# Side-chain replacements in a minibinder against MraZ

The target was the bacterial transcriptional regulator MraZ.

Target sequence: MYFRGRSHRSLDNKGRVMLPTAFRDILLSRSEGGNLVLTTYDRCVMGYPLPDWEEFEQKFHRLKNPSLKLRHFRRLVIGGAEEIVVDKQGRIRIPADHVAYGGLQKDIVIVGQGSKFEIWDKTRFEDLMTLNFDDVADELTESGIDFPI

Starting binder: SNMTDDEIAAAIDALLFAAMRIADDRGDEASIFEIEKLAEDFDDADDYESLREILEAFKAKLEELRAQ

The two are predicted to dock like this:
Amino acid sequence: MYFRGRSHRSLDNKGRVMLPTAFRDILLSRSEGGNLVLTTYDRCVMGYPLPDWEEFEQKFHRLKNPSLKLRHFRRLVIGGAEEIVVDKQGRIRIPADHVAYGGLQKDIVIVGQGSKFEIWDKTRFEDLMTLNFDDVADELTESGIDFPI
Amino acid sequence: SNMTDDEIAAAIDALLFAAMRIADDRGDEASIFEIEKLAEDFDDADDYESLREILEAFKAKLEELRAQ
Repeated sequence: MYFRGRSHRSLDNKGRVMLPTAFRDILLSRSEGGNLVLTTYDRCVMGYPLPDWEEFEQKFHRLKNPSLKLRHFRRLVIGGAEEIVVDKQGRIRIPADHVAYGGLQKDIVIVGQGSKFEIWDKTRFEDLMTLNFDDVADELTESGIDFPI
Repeated sequence: SNMTDDEIAAAIDALLFAAMRIADDRGDEASIFEIEKLAEDFDDADDYESLREILEAFKAKLEELRAQ
């Protein structure tokens, strides 16, 4: 089961947002209660099923002699990770520092990214959609991805 | 017979999820925003009569979505 699609949502005055119903279903299939981890990277808030996050986190603990950049990445992403409970209405409460990091306002876009999802401020997300992608085909080919675009 | 507060809340949860699933599947943003607003009203409800009104609002919304 993969997180797919884009869903528009509203962030309420308590910092909560309703997950797409399909995403809640995936989370419930992966862990009791549908618990997840939110963290911060790439100007958005990222969400992972709790078991998937724990596996990723363990791989990080095995790293030896990490570079300076990798240590700063760890402070942001591992250090920013918070375990989140999904409420009975399918909402999650986004930590205040995550809201600030993502610049999250009232209008939210929740974006499936396969094994994870992202929570974006709508305006910030729309600005990304103005980027030029002409070079992406070359990058995909160099990465061994045969995707017809 | 009257439903308890807990039974009304459970019914609201079920109706909300059913309505949101239909609205999500259709990309019906107007219905999504209405359901979000009803959920906020549910959070703010502090008496039996308010819970009953919200329950009926969710029933009506679900019926509307199913009729489309």

All structures and binding outcomes here are computer predictions, not measurements.

## Round 1: I32→L

Variant I32→L was predicted to be strongly affinity-lowering. In the binder's second helix, I32 had packed against target R9, but the leucine variant could not be placed reliably on the target. The two side chains are equally large and branch differently, so shape may have mattered. The starting design remained the current lead.

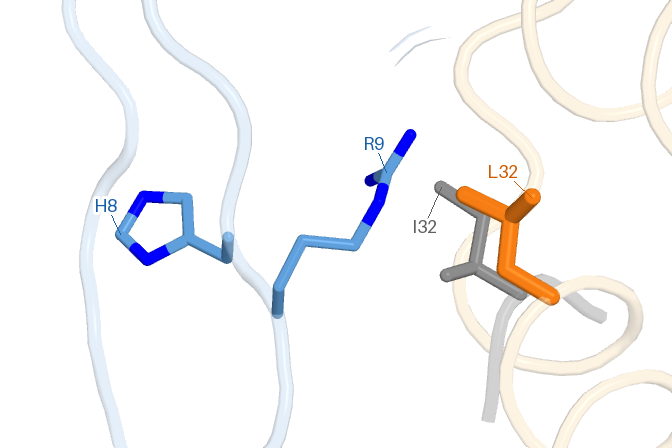
I32→L beside target H8 and R9, with the old side chain gray, the new one orange and target residues blue. Here and below, any dashes link polar atoms that lie close in one sampled model; the text counts only contacts that most of the models share.

## Round 2: R21→Q

R21→Q left the design a weaker predicted binder and was dropped. From the first helix, R21 had formed a salt bridge with target D25, whereas the shorter, neutral glutamine only grazed target T21. Binder E36 also stopped packing against target S10. Losing the charge pair was the likeliest cost.

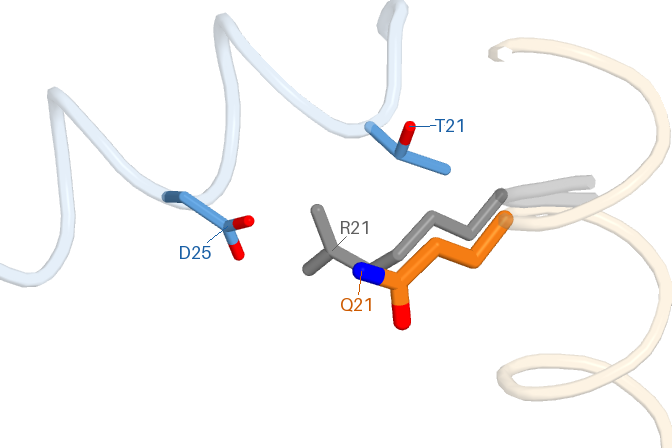
R21→Q with target T21 and D25.

## Round 3: M20→N/E36→Q

Versus the current lead, M20→N/E36→Q was probably the weaker binder, and it was set aside. In the first helix, N20 packed against target T21 as methionine had. In the second, Q36 kept glutamate's packing and backbone hydrogen bond with target S10 but lost the bond to its side chain. Binder F33 gained packing on target H8 and R9, while binder L16 lost target M18. Either replacement could have been responsible.

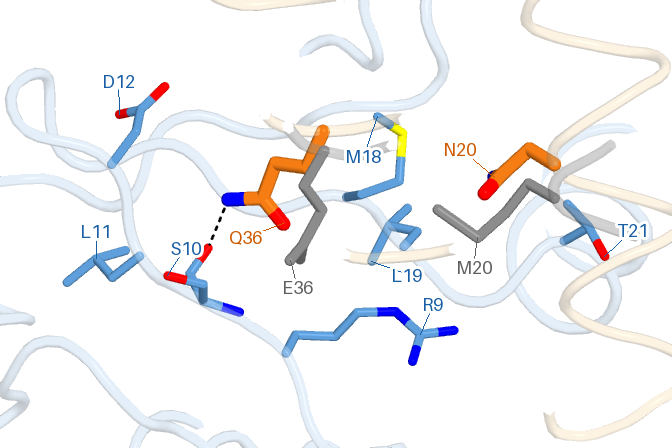
M20→N/E36→Q among target residues including S10, M18 and T21.

## Round 4: D13→T/E40→G

After D13→T/E40→G, the predicted affinity was about the same, and the current lead stood. In the first helix, T13 gave up aspartate's hydrogen bond to target Q89 and merely brushed target K88. In the second, G40 removed a negative charge near target D12 and made no lasting contact. Binder M20 also lost its packing on target T21. Relieved repulsion may have offset these losses, or all the effects may have been small.

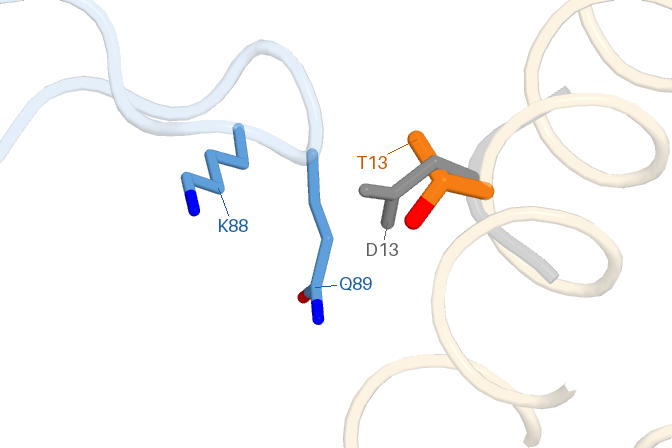
D13→T with target K88 and Q89.

## Round 5: D24→R

D24→R left the modelled hold on the target much looser than the current lead's and was discarded. D24, in the first helix, had formed a salt bridge with target R9 and hydrogen bonds to the backbone and side chain of target T21. The arginine variant had no dependable binding arrangement, plausibly because it set a bulky positive group against another positive charge.

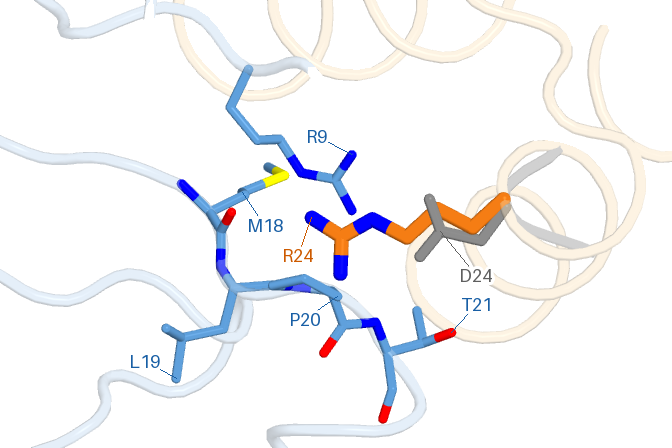
D24→R overlaid on the earlier design's pose, near target R9, P20 and T21.

## Round 6: D13→T/E29→I

Variant D13→T/E29→I was predicted to be affinity-enhancing and became the current lead. T13 again traded the bond to target Q89 for a light touch on K88. In the second helix, I29 packed against target H8, as glutamate had. Binder M20 shifted from target T21 to R9, binder D24 lost its bond to the T21 side chain, and binder E40 no longer lay close to target D12.

A nonpolar side chain may have suited the histidine ring better. Since D13→T had also appeared in the neutral round 4, E29→I was the likelier contributor, though neither was tested alone.

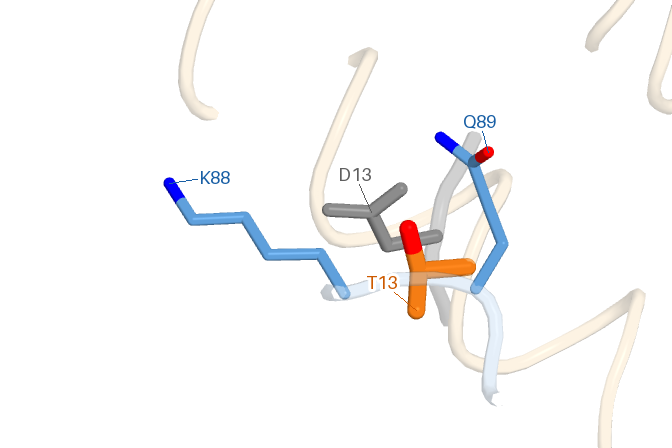
D13→T shown against target K88 and Q89.

## Round 7: I32→L/F42→N

I32→L/F42→N made the design a much weaker predicted binder and was not kept. L32 packed against target R9, where isoleucine had by now only skimmed H8 and R9. Further along the second helix, F42 had packed against target Q89, which the smaller asparagine hardly reached. Binder M20 moved from target R9 to M18, binder E36 also met M18, and binder D24 regained its bond to the target T21 side chain.

These added contacts did not explain the decline. Lost aromatic packing may have contributed, but I32→L alone had already been costly.

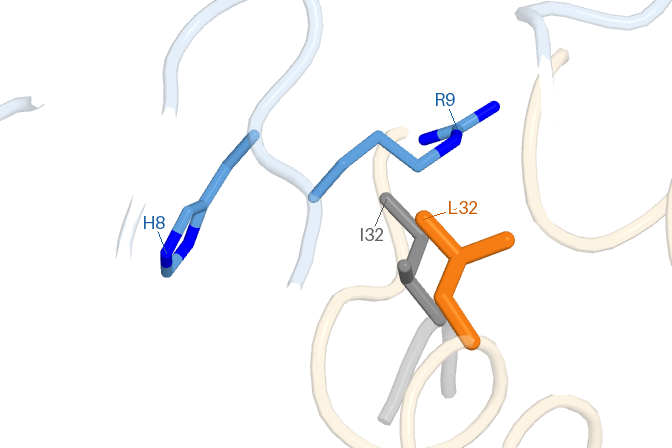
I32→L next to target H8 and R9.

## Round 8: D24→N

Versus the current lead, D24→N was probably a far weaker binder, so aspartate stayed. D24 had paired with target R9 and hydrogen-bonded to the target T21 backbone, while the asparagine variant yielded no trustworthy complex. Asparagine keeps nearly the same size but lacks the charge, which suggested that the salt bridge was important.

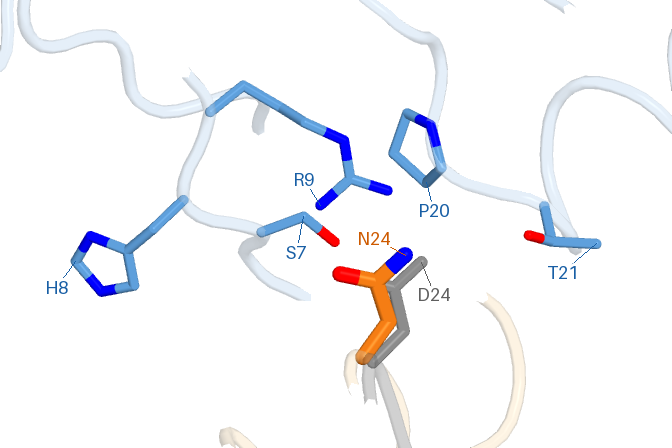
D24→N superimposed on the earlier design's pose, with target R9, P20 and T21.

## Round 9: R21→N/A39→D

After R21→N/A39→D, the computed affinity was much lower, and neither replacement was retained. R21 had packed against target T21 and paired with D25, while A39, in the second helix, had lightly touched target M18 and R91. The variant's placement was uncertain. Removing the salt bridge and putting a charge beside a methionine could each have hurt.

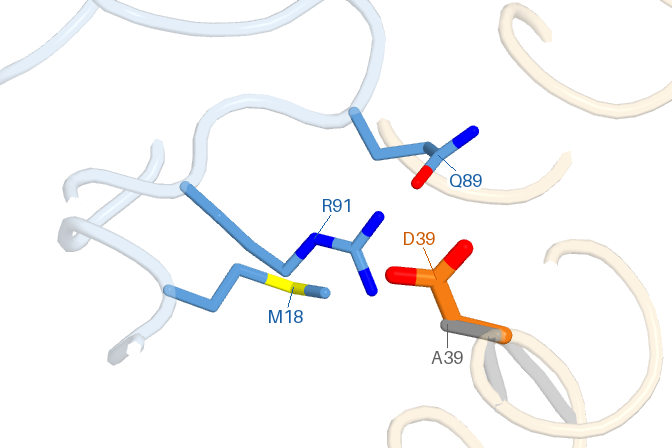
A39→D laid over the earlier design's pose, with target M18, Q89 and R91.

## Round 10: R21→N/E36→Y

R21→N/E36→Y greatly loosened the predicted hold relative to the current lead and was dropped. No reliable complex emerged. The pair removed both the arginine that bridged to target D25 and the glutamate that hydrogen-bonded to target S10. A rigid tyrosine ring would be a poor mimic of that carboxylate, but its share of the loss was unknown.

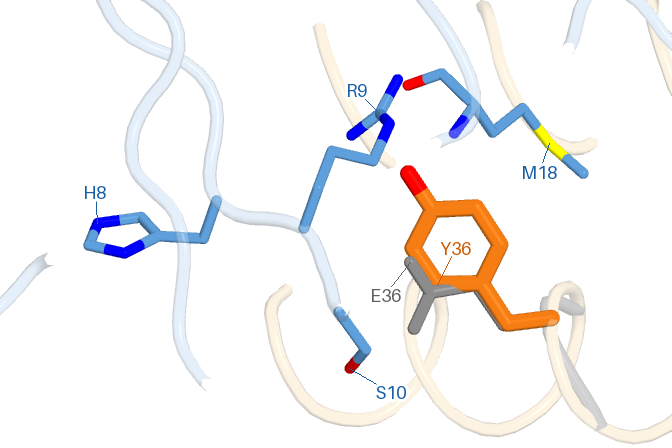
E36→Y on the earlier design's pose, beside target R9, S10 and M18.

## Round 11: D24→E/E36→R

Variant D24→E/E36→R was predicted to be strongly affinity-lowering, and the current lead stayed. Its position on the target was unresolved. E24 preserved the charge that had paired with target R9, although on a longer side chain. R36 put a hydrogen-bond donor in place of the acceptor at target S10 and brought positive charge near R9, making it the more suspect change chemically.

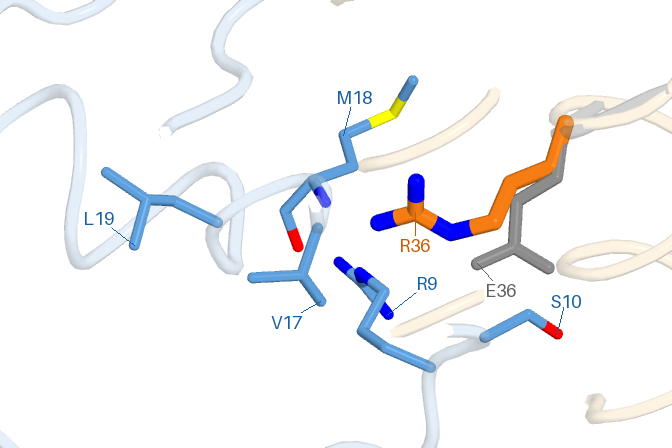
E36→R overlaid on the earlier design's pose, near target R9, S10 and M18.

## Round 12: D24→L/I32→L

D24→L/I32→L left a far weaker predicted binder and was rejected. Leucine at 24 could supply neither the salt bridge to target R9 nor the hydrogen bond to the T21 backbone. Leucine at 32, beside target H8 and R9, had been costly by itself. Either might explain why no convincing binding arrangement appeared.

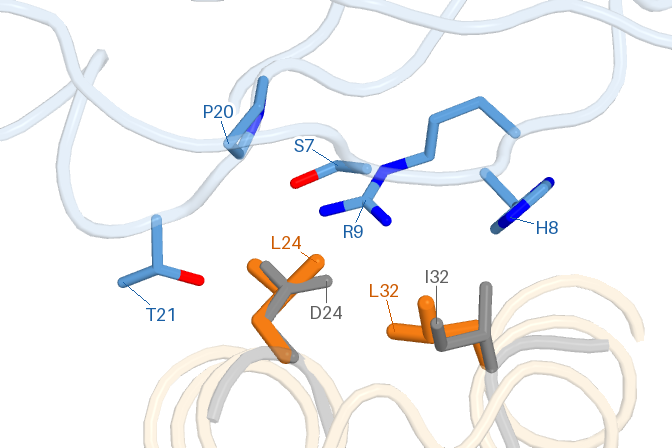
D24→L/I32→L on the earlier design's pose, with target H8, R9 and T21.

## Round 13: E36→F/D43→Q

Versus the current lead, E36→F/D43→Q was probably much the weaker binder, and it went no further. E36 had hydrogen-bonded to target S10, and D43, later in the second helix, had formed salt bridges with target R16 and R91. The variant could not be positioned with confidence. Phenylalanine cannot make those hydrogen bonds and glutamine lacks the charge, so both sites may have suffered.

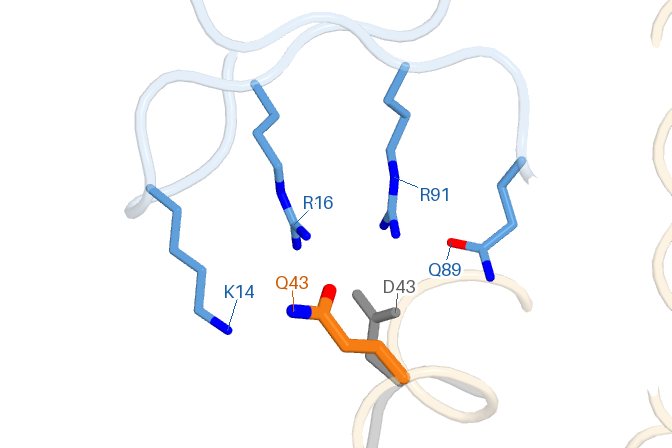
D43→Q superimposed on the earlier design's pose, with target R16, Q89 and R91.

## Round 14: I29→V

After I29→V, the predicted affinity was essentially unchanged, and isoleucine was kept. Both side chains packed against target H8. This contact apparently did not need isoleucine's extra carbon.

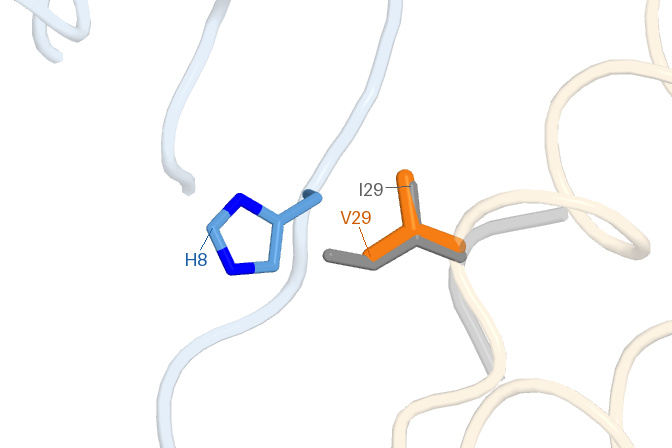
I29→V with target H8.

## Round 15: L16→F

L16→F left the modelled hold far looser than the current lead's and was discarded. L16, in the first helix, had packed against target M18 and Q89, but the phenylalanine variant found no dependable placement. Since both side chains are hydrophobic, the larger, flat ring probably did not fit.

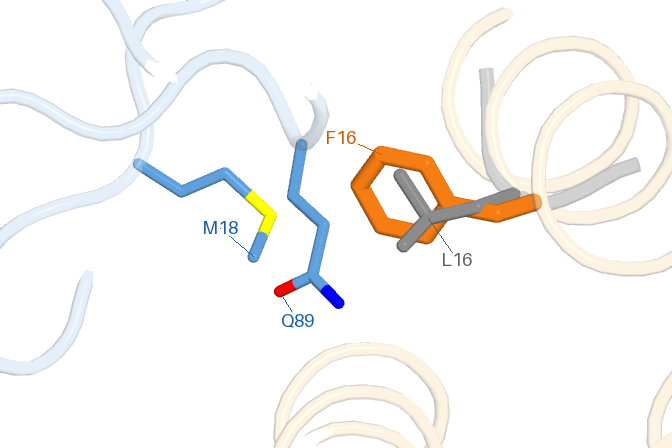
L16→F laid over the earlier design's pose, with target M18 and Q89.

## Round 16: D24→Y/F33→H

Variant D24→Y/F33→H was predicted to be strongly affinity-lowering and was not adopted. D24 had engaged target R9 and T21, whereas F33, in the second helix, had only brushed target S10. No credible complex was obtained. Earlier results made the loss of the acid at 24 the likelier cause, though the pair could not be separated.

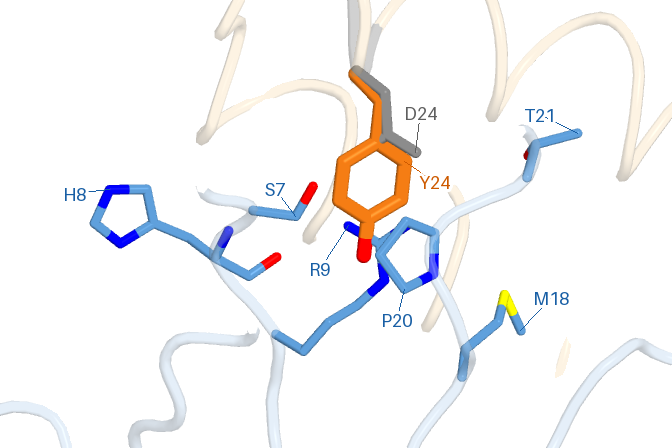
D24→Y on the earlier design's pose, near target R9, P20 and T21.

## Round 17: D24→E/F33→H

D24→E/F33→H made the design a stronger predicted binder, and it became the current lead. E24 kept the salt bridge to target R9 and the bond to the T21 backbone, while adding a bond to the T21 side chain and packing on P20 and T21. H33 hydrogen-bonded to target S10, which phenylalanine could not do. Binder T13 gained a hydrogen bond to target Q89, and binder M20 returned from target R9 to T21.

Glutamate seemed to offer more reach with the same charge, and histidine a polar partner for serine, but neither could take sole credit. Their tolerance here pointed to E36→R and D24→Y as the main liabilities in rounds 11 and 16.

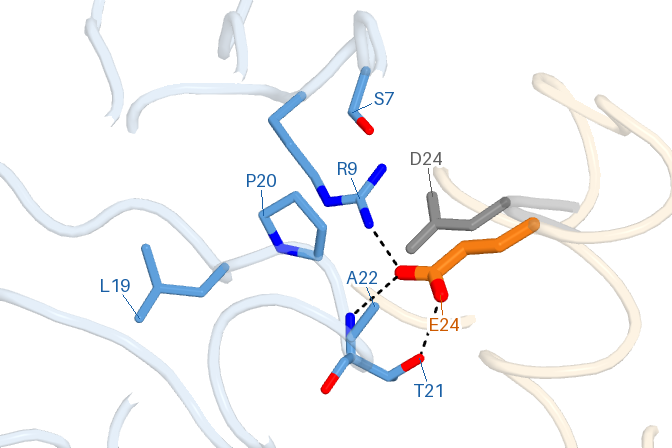
D24→E among target residues including R9, P20 and T21.

## Round 18: A39→L

Versus the current lead, A39→L was probably the stronger binder, and it took over as lead. Alanine had scarcely reached target M18 and R91, whereas leucine packed against target Q89 and R91. Binder F17 and M20 also gained packing on target M18. Leucine likely filled spare room along the nonpolar stems of the glutamine and arginine. That apparently outweighed binder I32 losing its packing on target R9 and binder D43 lying near the like charge of target D12.

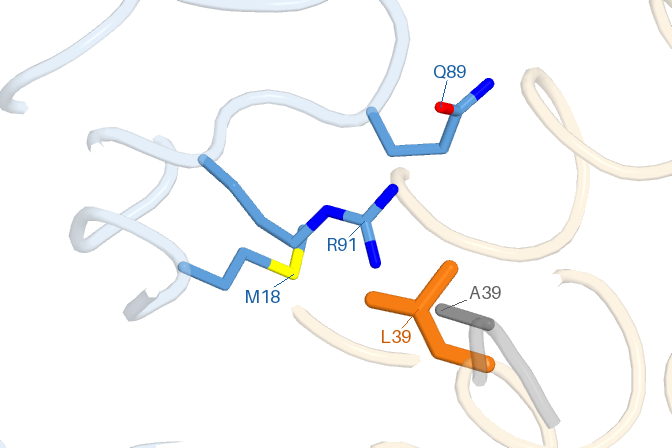
A39→L with target M18, Q89 and R91.

## Round 19: D6→E

After D6→E, the computed affinity was about the same, so the current lead stood. Neither acid made a persistent target contact from this position early in the first helix.

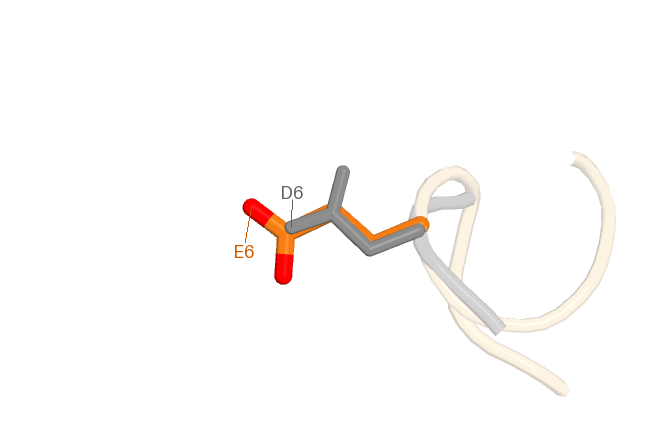
D6→E, with no target residue close enough to be drawn.

## The final design

The best design overall came from round 18 and carried D13→T/D24→E/E29→I/F33→H/A39→L. Its interface was modelled with confidence, and it was predicted to bind far better than the starting design.

Final binder: SNMTDDEIAAAITALLFAAMRIAEDRGDIASIHEIEKLLEDFDDADDYESLREILEAFKAKLEELRAQ

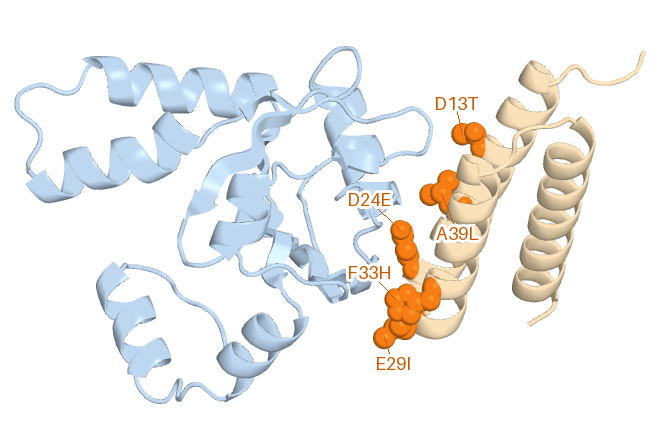
The whole final complex, with the target pale blue, the binder pale orange and side chains that differ from the start as orange spheres.

## What MraZ wants from a binder

The predictions favored well-placed complementary charges. Binder position 24 needed an acid facing target R9 and T21, with glutamate in the best design. Binder R21 paired with target D25, and binder D43 with target R16 and R91. Binder E36 and H33 supplied hydrogen bonds to target S10, as T13 did to target Q89. The evidence for positions 13, 33, 36 and 43 came only from combined replacements.

Around these polar contacts, the predictions favored hydrophobic side chains of the right shape. Binder L16, F17 and M20 covered target M18, while L39 and F42 packed against target Q89, with L39 also reaching R91. Either isoleucine or valine served at binder position 29, against target H8.

The predictions disfavored a neutral or positive residue at 24, an amide at 21, phenylalanine at 16 and leucine at 32. Every variant that replaced E36 also fared worse. Where the interface had room, as at 39, a larger aliphatic side chain improved predicted binding, but the seemingly conservative swaps at 16 and 32 were very costly.